A Minibinder for HypA, One Problem at a Time

The starting design is a 66-residue helical minibinder that rests its second and third helices against HypA, a bacterial hydrogenase maturation factor.

Target sequence: MHEISLIESVVALVEDERRKQDFSRVRMIRLRLGALGHAEPEALRFCFDAVTRGTIAEGARLDIDIVLGEGWCSSCSRTVPLEERFAACPICGNAPVQMTAGDELRVAEMEVE

Starting design: NPDDAEFYRELEEYLAEMRKVLAADEDGSMKEKYKAAFTEIYTRLRAEGKAEQARKFGEEFLSVIQ

Predicted complex (target, then binder):
């Protein structure tokens, strides 16, 4: 799965919203991108420029908010920061830590006119 | 589908040349030229109603350019 398909899905969502609200263009799209996911911000920006060309989303500002990783450490019985998918707990050093956040990609917000 | 078979053959040739050129691209100038061409090719395929071909081209292009 690649950034092209992700951005194509974003554009499809925009078109669905246009049918509901009848706006004429998109000024900004905000994505939430998990730091532990496989999508790269630079690649998403490149894909966004290419894929939105000729669509209602052309020229929109793309804001990418990074969602930091979190995981459950059973040894500590708590949620801890997780910098890599397979990192050990930064508190006790035990592994594996079960990832609970940081693997998402979604549209959080859209500004239209 | 004969159009699909021809497309995938041409795509494979395009990607092979792209890899060869990029391997010799010391200053990144060819990389930027490929990126610009990508937008034109992707947009043209979409305009021709060839959405699946456009998506496949994009997926393969990204695997080489990155």
């Amino acid at each position: 799965m690649h950034e092209i398909s992700l951005i194509e899905s974003v554009v499809a969502l925009v078109e669905d919203e246009r049918r509901k609200q009848d706006f004429s263009r998109v000024r900004m799209i905000r994505l939430r991108l998990g730091a532990l996911g496989h999508a790269e911000p630079e690649a998403l920006r490149f894909c966004f420029d290419a894929v939105t060309r000729g669509t209602i989303a052309e020229g929109a500002r793309l804001d990418i908010d990074i969602v930091l990783g979190e995981g459950w450490c059973s040894s500590c019985s708590r949620t801890v920061p997780l910098e890599e998918r397979f990192a050990a707990c930064p508190i006790c050093g035990n592994a594996p830590v079960q990832m609970t956040a940081g693997d998402e990609l979604r549209v959080a917000e859209m500004e239209v006119e | 589908n004969p159009d699909d078979a021809e497309f995938y053959r041409e795509l494979e040739e395009y990607l092979a040349e792209m890899r060869k050129v990029l391997a010799a691209d010391e200053d990144g100038s060819m990389k930027e030229k490929y990126k610009a061409a990508f937008t034109e090719i992707y947009t043209r395929l979409r305009a021709e109603g060839k959405a699946e071909q456009a998506r496949k081209f994009g997926e393969e292009f990204l695997s080489v350019i990155q």

The binder's K35, F38, F61 and L62 gather around the target's F46, with F38 and L62 also reaching the target's I4. Binder Y42 lies against target V51 and hydrogen-bonds to target E8, while binder E40 forms a salt bridge with target R53. All structures and effects on binding described here come from computation, and none from the laboratory.

Each design below is built from, and compared with, the best one so far, called the parent. Replacements are always in the binder.

Design 1. Problem: Q66, at the binder's tail, only grazes target A43. Is the Q66F variant predicted to be a stronger binder than the parent, or a weaker one? Solution: A much stronger one, and it becomes the parent. F66 lies against target E42, A43 and F46, and binder Y42 now reaches target I4. The ring probably covers nonpolar surface that the polar glutamine left exposed.

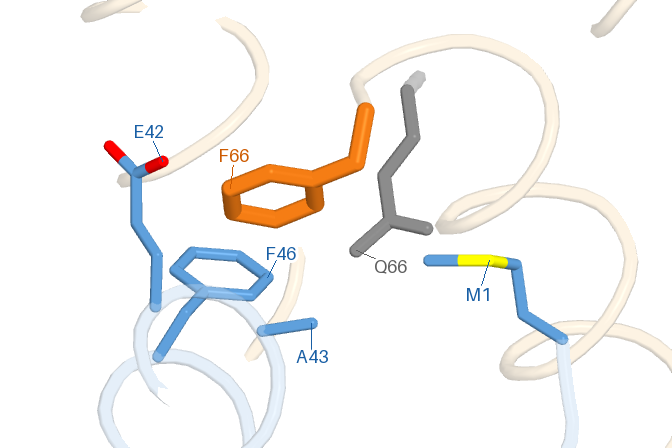
Q66F near target M1, E42, A43 and F46, with the old side chain in gray, the new one in orange and the target's residues in blue. Throughout, dashed lines are the polar contacts of just the one model drawn; the description keeps to bonds found in a majority of the models.

Design 2. Problem: L62, in helix 3, nestles against target M1, I4 and F46. Good or bad for predicted binding: L62E? Solution: Bad, so the parent stays. E62 hydrogen-bonds to the backbone of target E3 and I4, but leaves F46 and brings its negative charge close to that of E3. Repulsion and the cost of burying a carboxylate likely outweigh the new bonds.

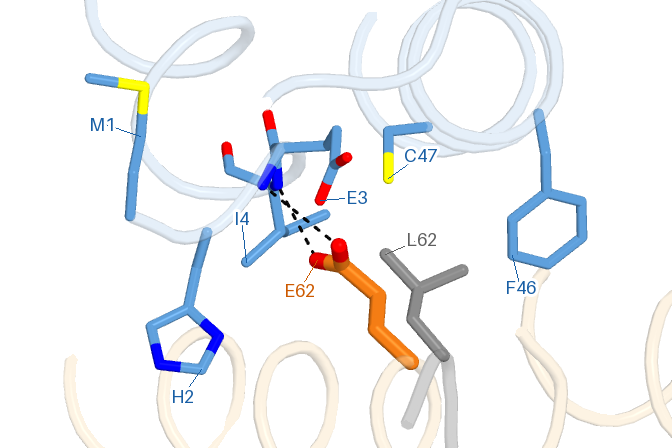
L62E among target M1, E3, I4, F46 and C47.

Design 3. Problem: T39, in helix 2, touches target A50, and L62 touches target M1, I4 and F46. Is modelled binding better after T39F and L62Y, or not? Solution: Not. It is far worse, and the pair is dropped. No reliable bound arrangement emerges, so there are no contacts to interpret. Either large ring might crowd the interface.

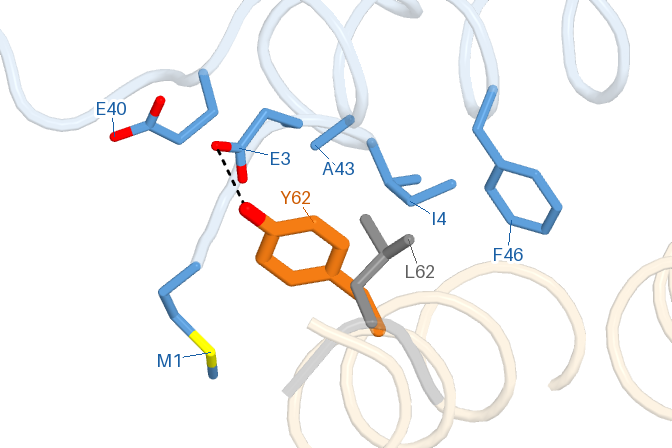
L62Y with target M1, E3, I4, A43 and F46.

Design 4. Problem: E60, in helix 3, has no lasting contact with the target, while L62 meets target M1, I4 and F46. Do E60Q and L62V reduce predicted binding? Solution: No, they increase it, and both carry forward. V62 keeps M1 and F46 but lets go of I4, and Q60 stays off the target. A compact nonpolar side chain may fit better, or removing a negative charge may help near this acidic surface. The pair does not separate these possibilities.

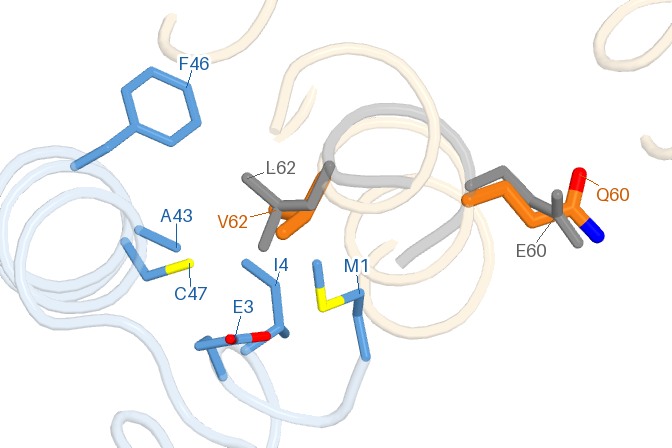
L62V and E60Q, with target M1, I4, F46 and C47.

Design 5. Problem: Y42, in helix 2, touches target I4 and V51 and hydrogen-bonds to target E8. F66 covers target E42, A43 and F46. Is the variant with Y42N and F66L a predicted improvement over the parent? Solution: No, it is a large step backward and is set aside. L66 keeps the same neighbors, but N42 trades the tyrosine's contacts for a hydrogen bond to the backbone of target A50. Binder F38 also loses target I4. Thinner packing around I4 is a plausible cause, though the smaller leucine may contribute.

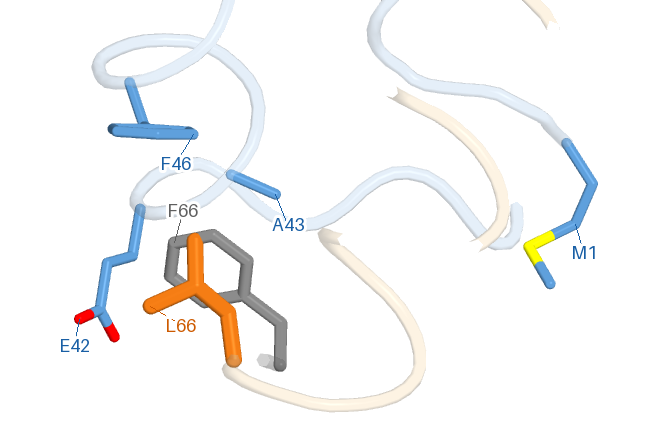
F66L against target E42, A43 and F46.

Design 6. Problem: S63, in helix 3, just brushes target M1. In your view, does S63A make the modelled binder stick better? Solution: No, predicted binding stays roughly where it was, and the parent is kept. A63 has no lasting target contact, while binder E59 picks up target H2 and a hydrogen bond to target S5. The serine's hydroxyl seems to contribute little.

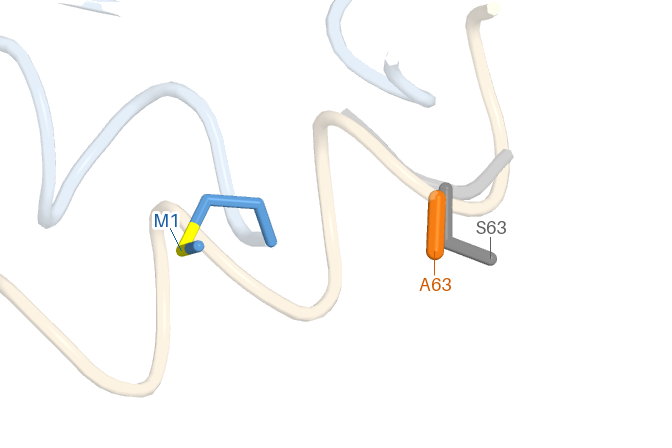
S63A near target M1.

Design 7. Problem: F38, in helix 2, sits among target I4, F46 and A50. Would you expect the F38Y variant to be a stronger binder than the parent, or a weaker one? Solution: A far weaker one in the prediction, so F38 stays. Y38 touches the same residues, and binder R55 even gains a salt bridge with target E8, so the contacts do not explain the loss. Perhaps the added hydroxyl is buried in nonpolar surroundings without a partner.

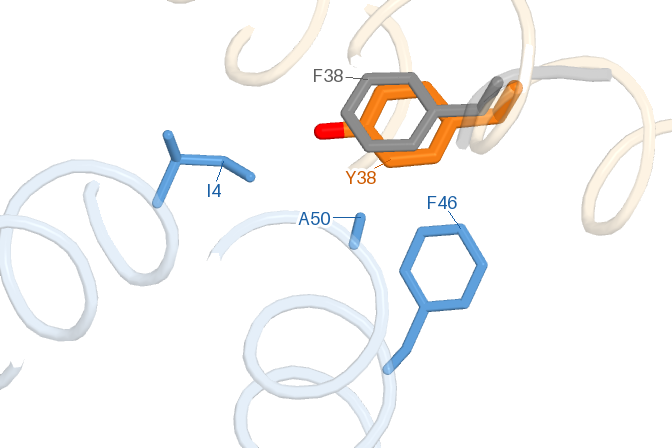
F38Y beside target I4, F46 and A50.

Design 8. Problem: E40, in helix 2, pairs with target R53, and E59, in helix 3, lightly touches target M1 and I4. Good or bad for computed binding: E40R with E59D? Solution: Very bad, and neither is kept. R40 loses the salt bridge, and D59 rests against target H2. A positive charge near R53 could be unfavorable, as could a short acidic side chain near the target's N-terminus.

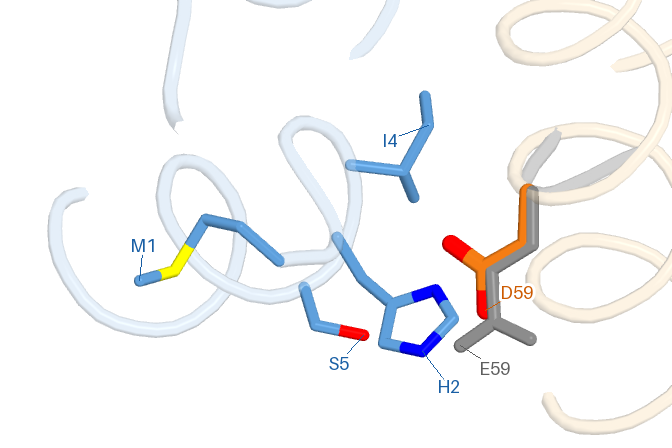
E59D near target M1, H2, I4 and S5.

Design 9. Problem: R55, in helix 3, skims target I4, S5 and E8, while F66 covers target E42, A43 and F46. Is predicted binding better after R55W and F66H, or not? Solution: Not. It is much worse, and the parent stands. W55 hydrogen-bonds to S5 and leans on S5 and E8, but H66 no longer reaches F46, and binder F38 loses target I4. The more polar histidine may cover the patch poorly, although the bulky tryptophan could share the blame.

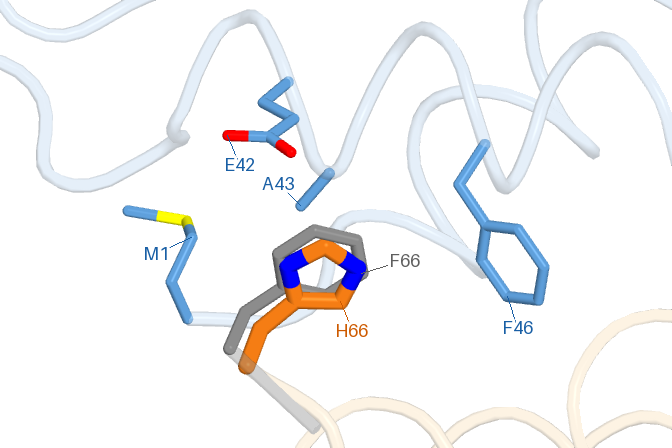
F66H with target E42, A43 and F46.

Design 10. Problem: Y42 touches target I4 and V51 and bonds to target E8, and R55 skims target I4, S5 and E8. Do Y42W and R55Y reduce modelled binding? Solution: Yes, they reduce it, and both are discarded. W42 keeps I4 and V51 but lacks the hydrogen bond, while Y55 settles against I4 and S5. Binder V62 gains I4 as F38 loses it. Neither new ring engages E8, which suggests that this carboxylate benefits from a polar partner.

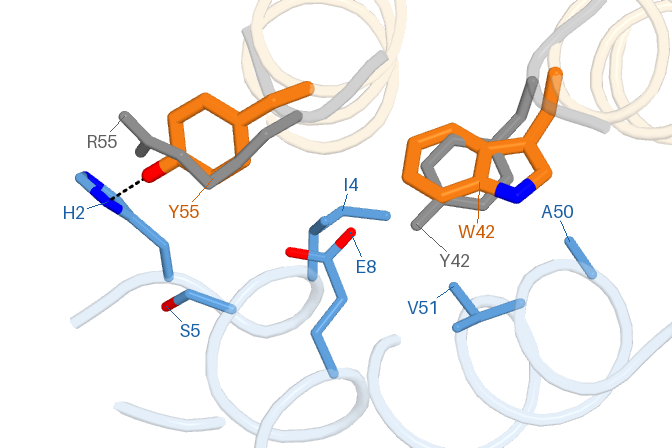
Y42W and R55Y with target I4, S5, E8 and V51.

Design 11. Problem: T43, in helix 2, makes only glancing contact with target A50 and R53, as E59 does with target M1 and I4. Is the variant with T43H and E59I a predicted improvement over the parent? Solution: Yes, an improvement, and it is the new parent. H43 hydrogen-bonds to the backbone of A50 and rests on target V51. I59 lies against target H2, and binder R55 against target E8. Both replacements plausibly firm up the edges of the interface, but their shares are unknown.

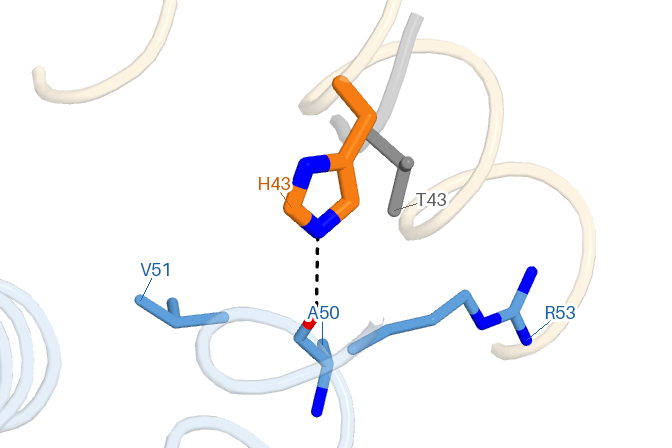
T43H beside target A50, V51 and R53.

Design 12. Problem: V21, in helix 1, and A36, in helix 2, have no lasting target contacts. Do you think V21A and A36E make the modelled binder stick better? Solution: No, predicted binding stays about where it was, and the parent remains. A21 is still off the target. E36 forms a salt bridge with target R53 while binder E40 loses its own, so one pairing apparently substitutes for another.

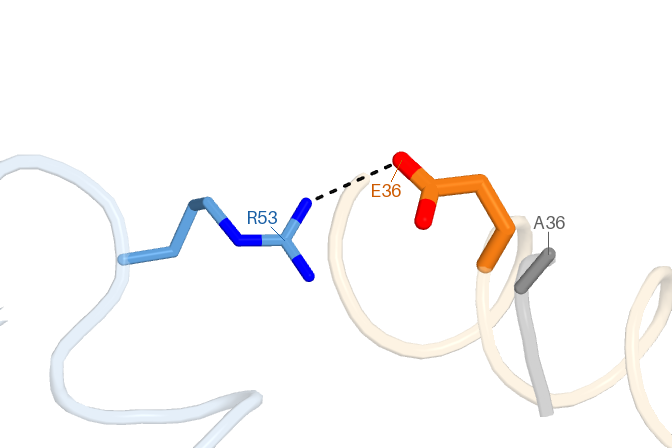
A36E with target R53.

Design 13. Problem: K33, in helix 2, stays clear of the target, as does A36. With K33A and A36E, is the binder predicted to be stronger than the parent, or weaker? Solution: Neither; it comes out about equivalent and is not adopted. A33 makes no contact, and E36 again takes target R53 from binder E40. Binder H43 adds a hydrogen bond to the backbone of target V51, with no evident benefit.

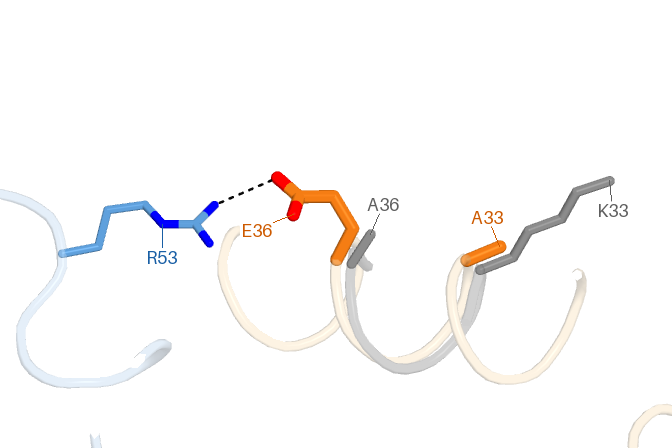
A36E and K33A, with target R53.

Design 14. Problem: Binder Y42 engages target I4, E8 and V51, and F66 covers target E42, A43 and F46. Good or bad for predicted binding: Y42E with F66M? Solution: Very bad, so both rings stay. The prediction finds no dependable placement for the binder. Losing both aromatic anchors and putting an acid near target E8 are possible causes, but there are no contacts to check them against.

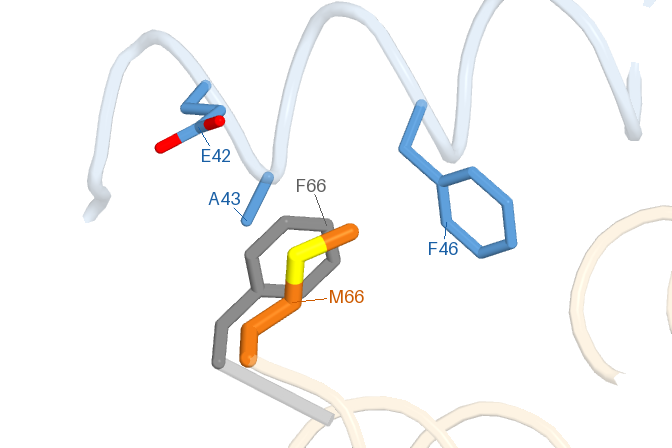
F66M with target E42, A43 and F46.

Design 15. Problem: Neither D3, in helix 1, nor A36 holds a contact with the target. Is computed binding better after D3E and A36E, or not? Solution: Not better; it is essentially unchanged, as is the parent. Neither new glutamate engages the target steadily, and binder E40 loses its salt bridge with target R53. That bridge therefore looks dispensable.

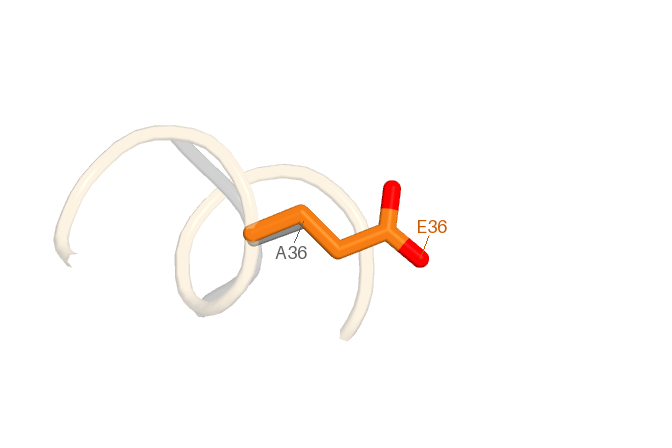
A36E, with no target residue close enough to be drawn.

Design 16. Problem: T39 lies against target A50 and R53. Does T39V reduce predicted binding? Solution: No, binding holds, though the replacement is not carried forward. V39 touches the same residues. Valine has nearly the shape of threonine, so size probably matters more here than the hydroxyl.

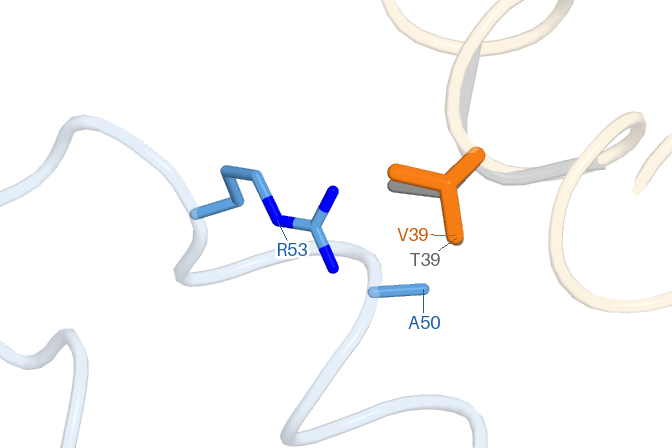
T39V against target A50 and R53.

Design 17. Problem: K35, in helix 2, leans on target F46, and E40 pairs with target R53. Is the variant with K35V and E40P a predicted improvement over the parent? Solution: No, it is on par, and the parent is retained. V35 still touches F46, suggesting that the lysine contributes through its carbon chain. P40 has no lasting target contact, so losing the salt bridge alone is unlikely to explain design 8.

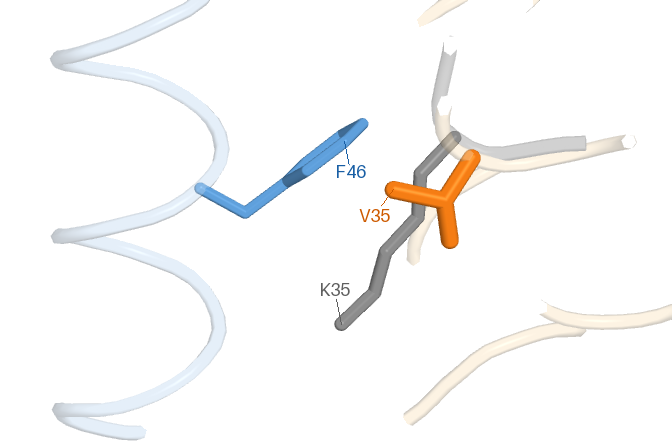
K35V beside target F46.

The best overall is design 11, which carries T43H, E59I, E60Q, L62V and Q66F. It is predicted to bind far better than the starting design, with a confidently modelled interface.

Final design: NPDDAEFYRELEEYLAEMRKVLAADEDGSMKEKYKAAFTEIYHRLRAEGKAEQARKFGIQFVSVIF

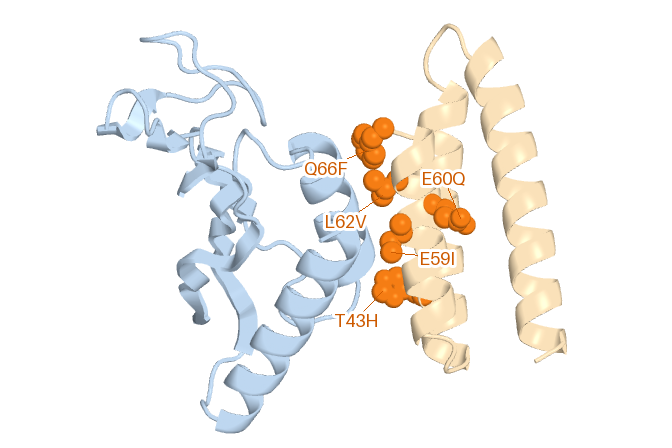
The final complex, with the target in pale blue, the binder in pale orange and the side chains that differ from the start as orange spheres.

What does HypA want from a binder? Above all, the predictions favor nonpolar cover for target F46, supplied by binder F38, F61, V62 and F66 and flanked by K35. Phenylalanine at 66 gives the clearest single gain, phenylalanine at 38 is strongly preferred over tyrosine, and position 62 suits a modest aliphatic side chain.

Toward target E8, the predictions favor tyrosine at 42, which hydrogen-bonds to the acid while touching target I4 and V51. Every design that replaces it fares worse, though always with a second change. Binder R46 forms a salt bridge with E8, and R55 lies alongside it. At the edges, H43 on the backbone of target A50 and I59 against target H2 are favored as a pair. Position 39 accepts threonine or valine, and a salt bridge to target R53 appears optional.

The predictions argue against a hydroxyl on the ring at 38 and an acid at 62. Less certainly, because these replacements come in pairs, they discourage large rings at 39, 55 and 62, arginine at 40 with aspartate at 59, and giving up the phenylalanine at 66.